The target is an STK_08120 family protein from Nostoc.

Target sequence: MDFRNFYIPTVMAGVAILTSTNQALAIGIGQYSGYQNNIQGTVYYGTLNIQNTYNCSEGTCFKGTITFPSAGFSDLVVGYLSGNKFTMRRYVGNGVNYVQTFNGLTTATSVNGSWFTDSEPNNKGSFSLQQ

Starting minibinder sequence: MKKYYLKAEYQPAPTDDLPDDDKVVALTLYDEDGNVVAPELGFKGDPVEIVPGYTVDLSELEDGDIIEVEID

Computed backbone of the complex, before any changes:
């Protein structure tokens, strides 16, 4: 009884999205909702708030904050979108050089990828953000 | 008024093309004896409140700079 082998028509929609992966999310001022989890399965739901964007050599650079209400904190972020490649640094708490790096790929409406702590690369997980 | 020392440390950026105002700066406040009083983070282009009631302008601070500040 492996229901995962039962045909899921939405997979075909996902394949169609892959064939249209040349469409990239436009990063703009505003809020993006999503989550960040770790490999132990803990999930933190939150919001990326982009405060400003500008053209840079990578493509579109941005700054802002990422907030996780259940954890009660908000951290500074800086990143960029280069085509469909999303890169962001989250500066965690008040720690010097305590940085998480996020790398992801965009669809038309979302970013999905992985993160790791620069100084502790085994402290890692996945993330997703949506318009 | 008491004298403190404020150290600025630039944090790693995701790209070399980051405008100066968007650089992330870690600020460490030391008392006269060299003890850490407060750590803070901010964008270089934004004023930072390092302790309640005291805001610092980071625009002229370079990486590794230490400045003397007076705080009540």
């Amino acid at each position: 009884m492996d229901f995962r082998n039962f045909y899921i028509p939405t997979v075909m929609a996902g394949v169609a999205i892959l064939t249209s992966t040349n469409q990239a999310l436009a990063i703009g001022i505003g809020q993006y909702s999503g989550y960040q989890n770790n490999i132990q399965g803990t999930v933190y739901y939150g919001t990326l708030n982009i405060q400003n964007t500008y053209n840079c050599s990578e493509g579109t650079c941005f700054k802002g904050t990422i907030t996780f209400p259940s954890a009660g904190f908000s951290d500074l972020v800086v990143g960029y979108l280069s085509g469909n490649k999303f890169t962001m640094r989250r500066y965690v708490g008040n720690g010097v050089n305590y940085v998480q790096t996020f790398n992801g790929l965009t669809t038309a409406t979302s970013v999905n990828g992985s993160w790791f702590t620069d100084s502790e690369p085994n402290n890692k997980g996945s993330f997703s953000l949506q318009q | 008024m008491k004298k403190y020392y404020l150290k600025a440390e630039y944090q790693p950026a995701p790209t070399d093309d980051l405008p100066d105002d968007d650089k992330v700066v870690a600020l460490t406040l030391y008392d006269e004896d060299g003890n850490v009083v407060a750590p803070e983070l901010g964008f270089k282009g934004d004023p930072v409140e390092i302790v309640p009631g005291y805001t610092v302008d980071l625009s002229e601070l370079e990486d590794g700079d230490i400045i003397e500040v007076e705080i009540d």

All structures and binding outcomes here were predicted by computation, and none was measured in an assay.

## Trial 1: P14L

P14L sharply reduced predicted binding relative to the starting design. The binder's Pro14 sat in a loop, nestled against the target's Val78, Tyr80 and Arg89, and with leucine there the binder could not be placed with confidence. The compact proline ring probably both fitted this surface and held the loop in shape. The starting design remained the current lead.

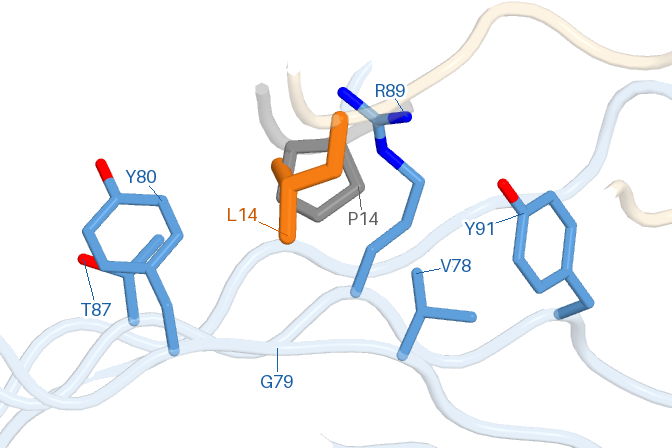
P14L beside target Val78, Tyr80 and Arg89, with the old side chain in gray, the new one in orange and target residues in blue. Dashes in these pictures mark polar contacts in a single prediction; a bond that most other predictions lack is treated as absent in the text.

## Trial 2: Q11Y

With Q11Y, predicted affinity decreased. The binder's loop residue Gln11 had rested against target Tyr91 and Val96 and hydrogen-bonded to the backbone of Asn97. Tyrosine kept that bond and the Tyr91 contact but exchanged Val96 for packing with Asn97 and Val99, while binder Pro39 lost its contact with target Asn94. The bulky ring may have unsettled the fit along this target loop.

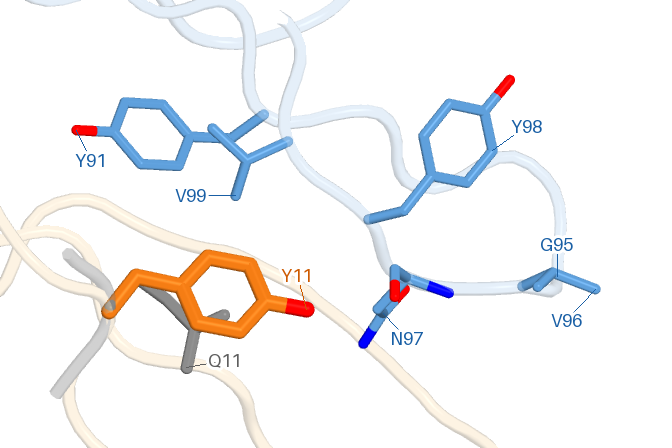
Q11Y with target Tyr91, Val96, Asn97 and Val99.

## Trial 3: D46E

D46E left predicted binding essentially unchanged. The binder's Asp46, in a loop, only grazed target Lys63, whereas the longer glutamate formed a salt bridge with it. That lysine was already paired with binder Asp22, so another acidic partner may have had little to add. The edit was not kept.

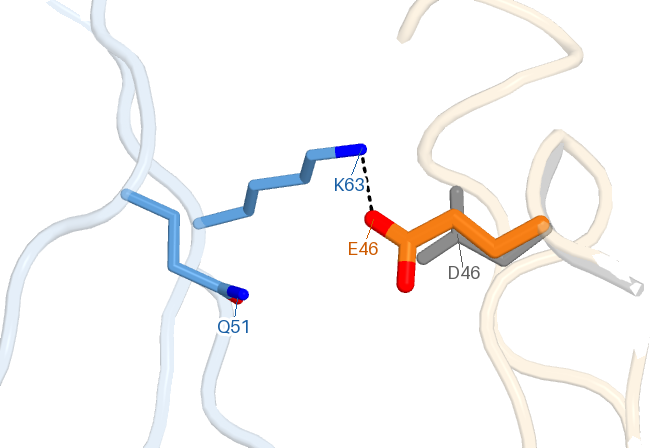
D46E near target Gln51 and Lys63.

## Trial 4: T15R

The predicted effect of T15R was strongly negative. In the binder loop, Thr15 had hydrogen-bonded to target Glu58 and lain against both Glu58 and Tyr80. Arginine stayed on Tyr80 but bonded to target Ser57 instead, and binder Asp17 lost its packing with that serine. Despite the attractive charge, no salt bridge to Glu58 appeared, which suggests that threonine's short reach suited the site better.

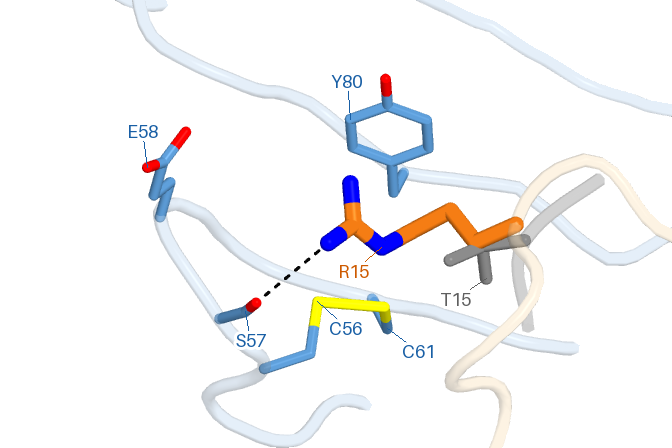
T15R with target Ser57, Glu58 and Tyr80.

## Trial 5: F43N

F43N scored below the current lead. From the binder's third strand, Phe43 had covered target Lys63, Leu76 and Val78, which asparagine hardly reached. Leucine, valine and the hydrocarbon stem of lysine make a greasy surface, and a small polar amide was probably a poor cover for it.

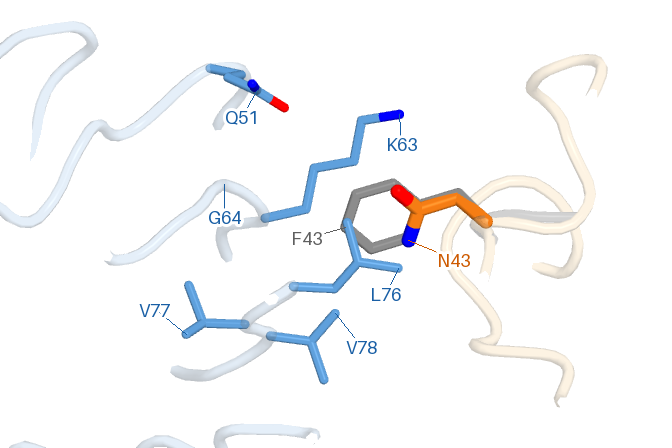
F43N facing target Lys63, Leu76 and Val78.

## Trial 6: L41F

L41F scored about level with the current lead. Binder Leu41, also on the third strand, touched target Tyr91 and Asn94. Phenylalanine kept Tyr91 and reached Val92, Gly93 and Asn97, but neither it nor binder Pro39 now lay against Asn94. The backbone of binder Pro12 also gained a hydrogen bond to target Arg89. Gains and losses apparently balanced, and leucine stayed.

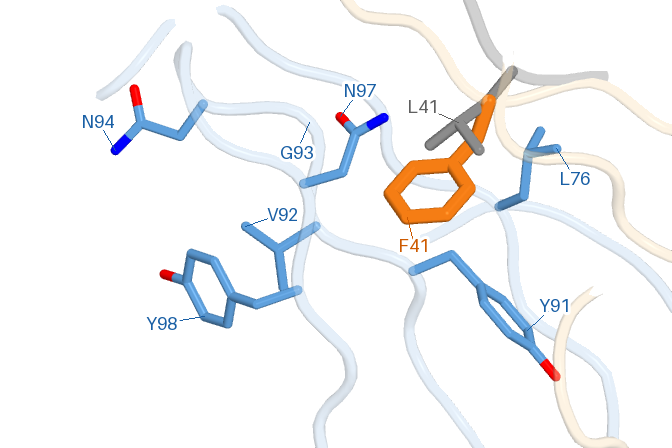
L41F among target Tyr91, Val92, Gly93, Asn94 and Asn97.

## Trial 7: Y10W

Y10W reduced predicted binding. Tyr10, on the binder's first strand, had only brushed target Asn97. Tryptophan made no lasting target contact, although neighboring binder Gln11 gained packing with Asn97. These contacts did not explain the decrease.

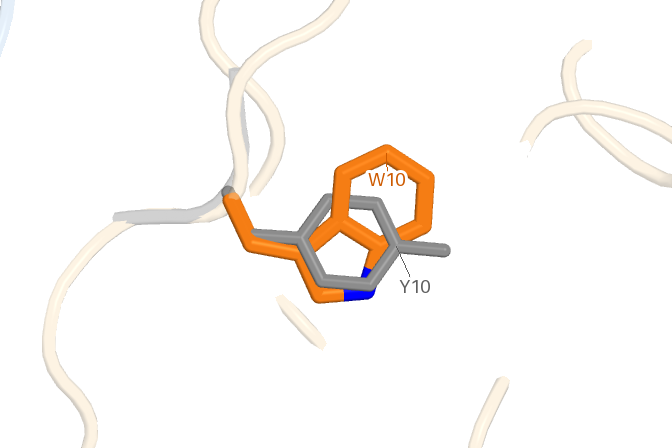
Y10W on the binder, with no target residue near enough to be drawn.

## Trial 8: A13N

The predicted effect of A13N was negative. Alanine and asparagine at this binder loop position both made a main-chain hydrogen bond to target Arg89, so the contacts offered no explanation. One possibility is that asparagine favored a different loop conformation just ahead of binder Pro14.

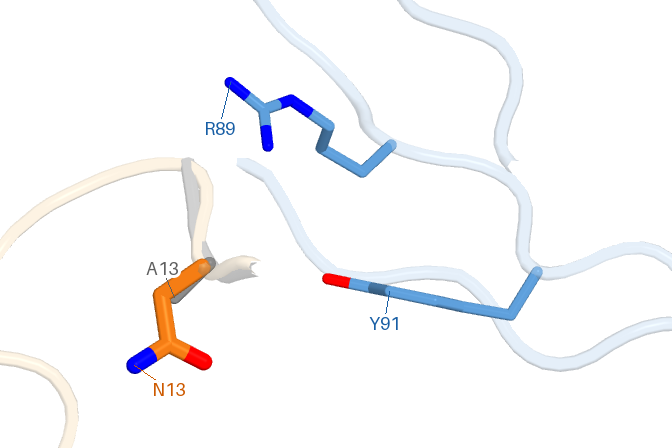
A13N beside target Arg89 and Tyr91.

## Trial 9: Q11N

Q11N decreased predicted affinity. Shortening this binder side chain by one methylene preserved the contact with target Tyr91 but removed the Val96 contact and the hydrogen bond to the Asn97 backbone. The amide chemistry was the same, so lost reach was a plausible cause.

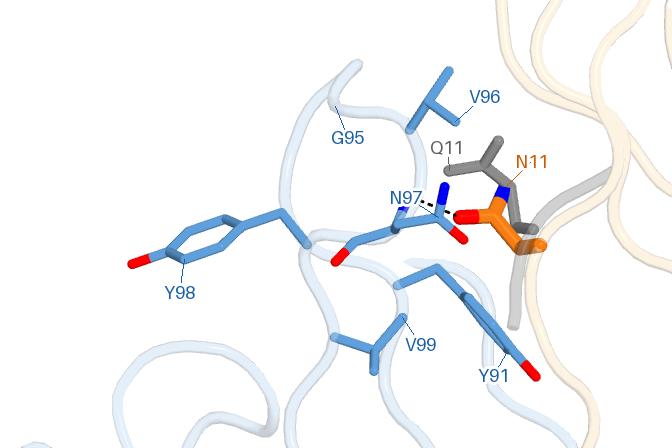
Q11N with target Tyr91, Val96 and Asn97, the old binder overlaid on the new pose.

## Trial 10: E40L

Predicted affinity held steady with E40L. On the binder's third strand, glutamate and leucine alike made only glancing contact with target Asn94. The side chain seemed too peripheral for its charge to matter, and the edit was dropped.

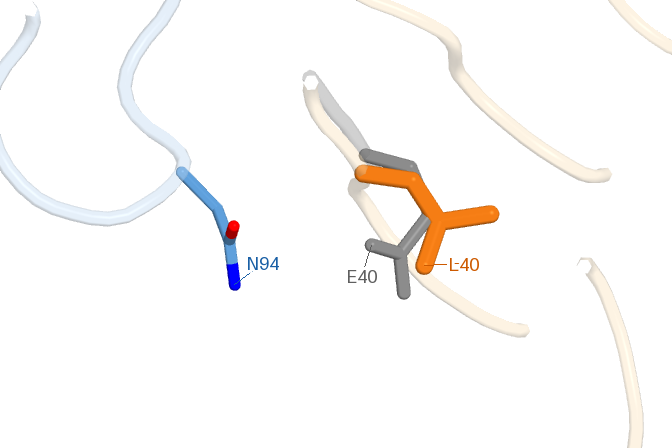
E40L near target Asn94.

## Trial 11: P19K

With P19K, predicted affinity increased. The binder's loop residue Pro19 had leaned on target Tyr54, and lysine kept that contact while adding a hydrogen bond to Tyr54 through its own backbone. Replacing proline frees a backbone NH and relaxes the local geometry, so the benefit may have come from the main chain more than from the charge. This variant became the current lead.

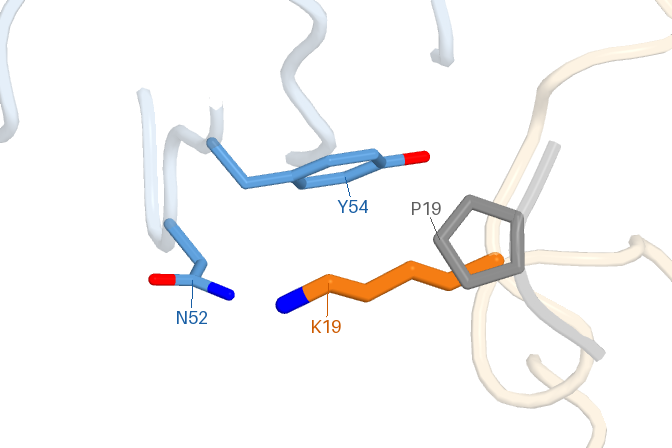
P19K with target Asn52 and Tyr54.

## Trial 12: P14F

P14F scored far below the current lead, which now carried Lys19. Where binder Pro14 had fitted against target Val78, Tyr80 and Arg89, phenylalanine left the complex without a reliable predicted arrangement. An aromatic ring can in principle stack with tyrosine or arginine, but here it probably lacked room or failed to support the loop.

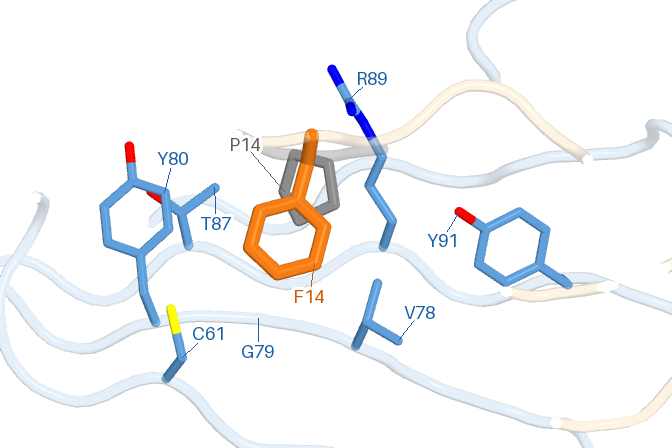
P14F beside target Val78, Tyr80 and Arg89.

## Trial 13: G42A

G42A had a roughly neutral predicted effect. Like glycine, alanine on the binder's third strand only skimmed target Leu76, so the added methyl found little to do. A salt bridge from binder Asp46 to target Lys63, present in the current lead's model, disappeared without evident cost. Glycine was retained.

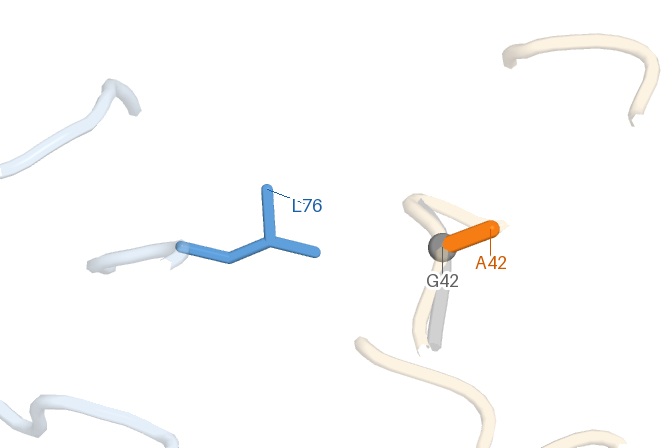
G42A near target Leu76.

## Trial 14: A26V

A26V greatly reduced predicted binding. Ala26, on the binder's second strand, had no persistent target contact, yet the valine variant could not be confidently positioned on the target. Direct contacts did not account for this. The branched side chain may have crowded the binder's own fold or the approach of the target.

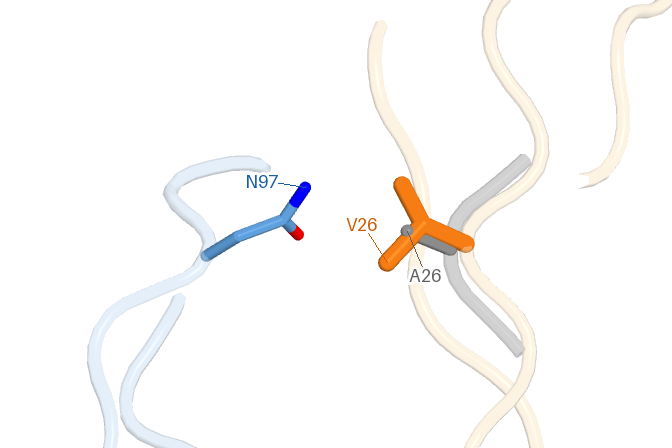
A26V near target Asn97, the variant overlaid on the earlier design's pose.

## Trial 15: P14L

P14L, this time on the Lys19 background, caused a large decrease in predicted affinity. Leucine kept proline's contacts with target Val78, Tyr80 and Arg89 and added Gly79, but its neighbors suffered. Binder Thr15 came off target Tyr80, binder Leu18 came off target Val78, and the backbone hydrogen bond of binder Pro12 switched from target Tyr91 to Arg89. The larger residue seemed to fit only at the expense of the surrounding loop.

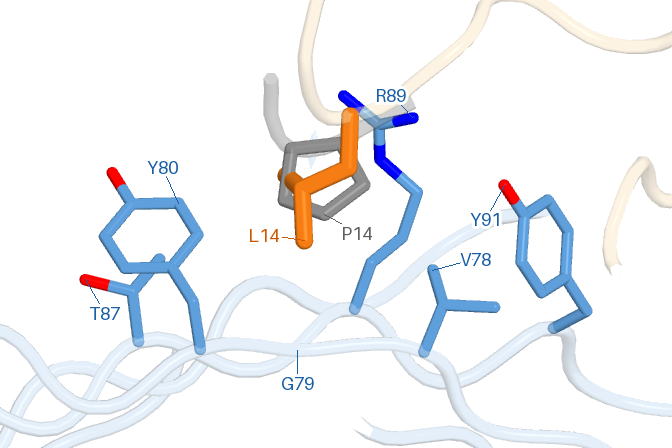
P14L with target Val78, Gly79, Tyr80, Arg89 and Tyr91.

## Trial 16: L18I

L18I improved predicted binding. Leucine in this binder loop had contacted target Val78, and isoleucine reached Cys61 as well. Elsewhere, binder Pro12 gained a backbone hydrogen bond to target Arg89, and binder Ala26 settled against target Val96. Since the two side chains are the same size, branching closer to the backbone probably matched this nonpolar patch better. The edit joined P19K in the current lead.

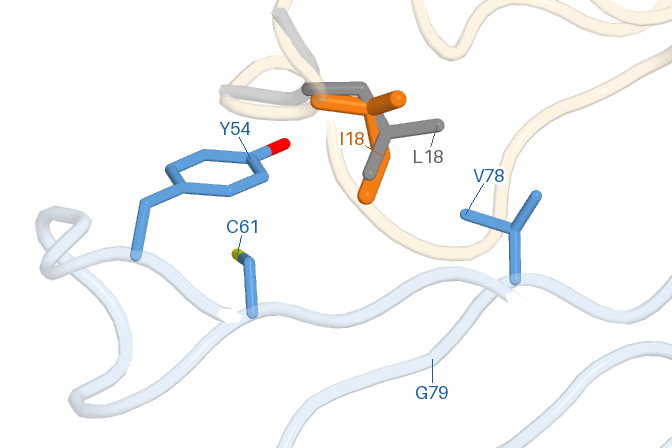
L18I facing target Tyr54, Cys61 and Val78.

## Trial 17: Q11R

Predicted binding was about the same with Q11R. In the current lead, binder Gln11 touched target Tyr91 and Val96 but lacked its earlier bond to Asn97. Arginine kept only Tyr91, and the contacts of binder Ala26 with target Val96 and binder Phe43 with target Val78 also lapsed. Why these losses cost so little was unclear, and glutamine stayed.

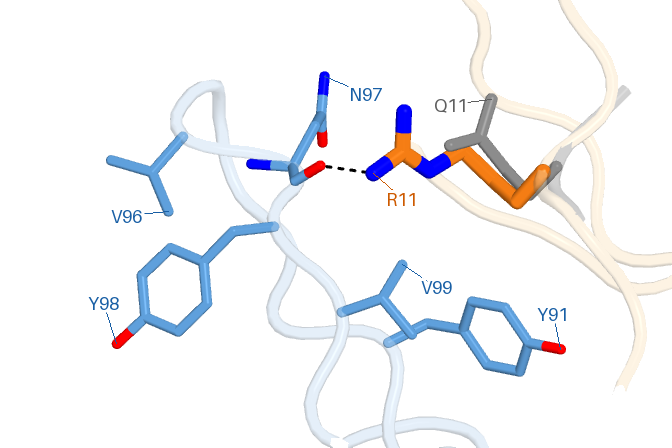
Q11R with target Tyr91, Val96 and Asn97.

## Trial 18: P39Q

P39Q scored above the current lead. Pro39, on the binder's third strand, had scarcely met target Asn94 and Gly95, whereas glutamine hydrogen-bonded to Asn94 through its backbone. Binder Gln11 also regained its bond to the target's Asn97 backbone, although binder Pro12 lost its bond to target Arg89 and binder Leu41 its contact with target Gly95. Removing proline may have let the main chain meet this target loop more closely. The edit was carried forward.

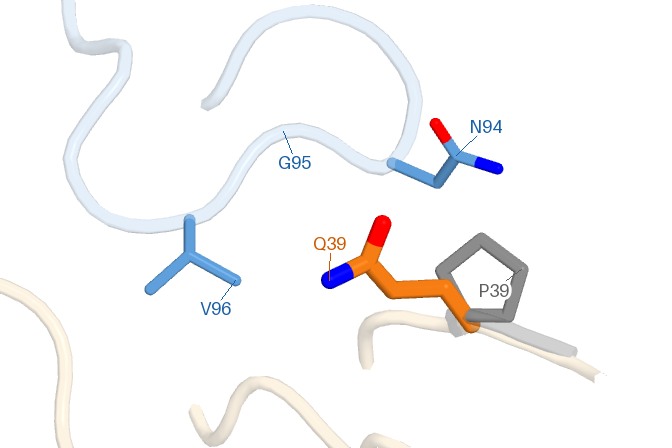
P39Q beside target Asn94, Gly95 and Val96.

## Trial 19: P12Y

P12Y had a negative predicted effect. The binder's loop residue Pro12 had made a backbone hydrogen bond to target Tyr91 and rested on Val99. Tyrosine kept that bond but left Val99 to pack and bond with target Asn97. Farther along, binder Asp17 lost contact with target Cys56 and came close to the similarly charged Glu58, suggesting an unfavorable shift through the loop. Proline was retained.

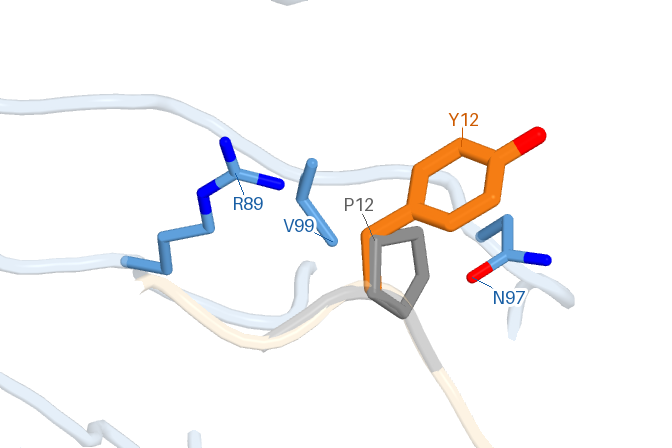
P12Y with target Arg89, Asn97 and Val99.

## The final design

The best design combined L18I, P19K and P39Q. It scored far above the starting design, and its interface was predicted with confidence.

Final sequence: MKKYYLKAEYQPAPTDDIKDDDKVVALTLYDEDGNVVAQELGFKGDPVEIVPGYTVDLSELEDGDIIEVEID

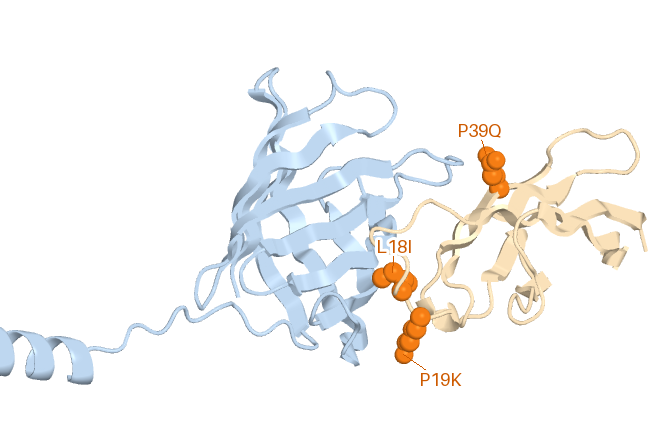
The whole final complex, with the target in pale blue, the binder in pale orange and the side chains that differ from the start as orange spheres.

## What this target wants from a binder

The predictions favored a closely fitted binder loop: compact Pro14 against target Val78, Tyr80 and Arg89, short polar Thr15 at target Glu58, and branched nonpolar Ile18 on target Cys61 and Val78. Around target Tyr91, they favored binder Pro12, a long polar side chain at position 11, and leucine or phenylalanine at 41. The binder's aromatic Phe43 suited the patch at target Leu76. Binder Asp17 and Asp22 met target Ser57 and Lys63 respectively, but neither was edited.

At binder positions 19 and 39, the models preferred lysine and glutamine to proline, with new backbone hydrogen bonds to target Tyr54 and Asn94. They most strongly disfavored larger residues at binder positions 14, 15 and 26, and also disfavored tryptophan at 10, tyrosine at 11 or 12, and asparagine at 11, 13 or 43. Edits at the binder's peripheral positions 40, 42 and 46 brought no predicted gain.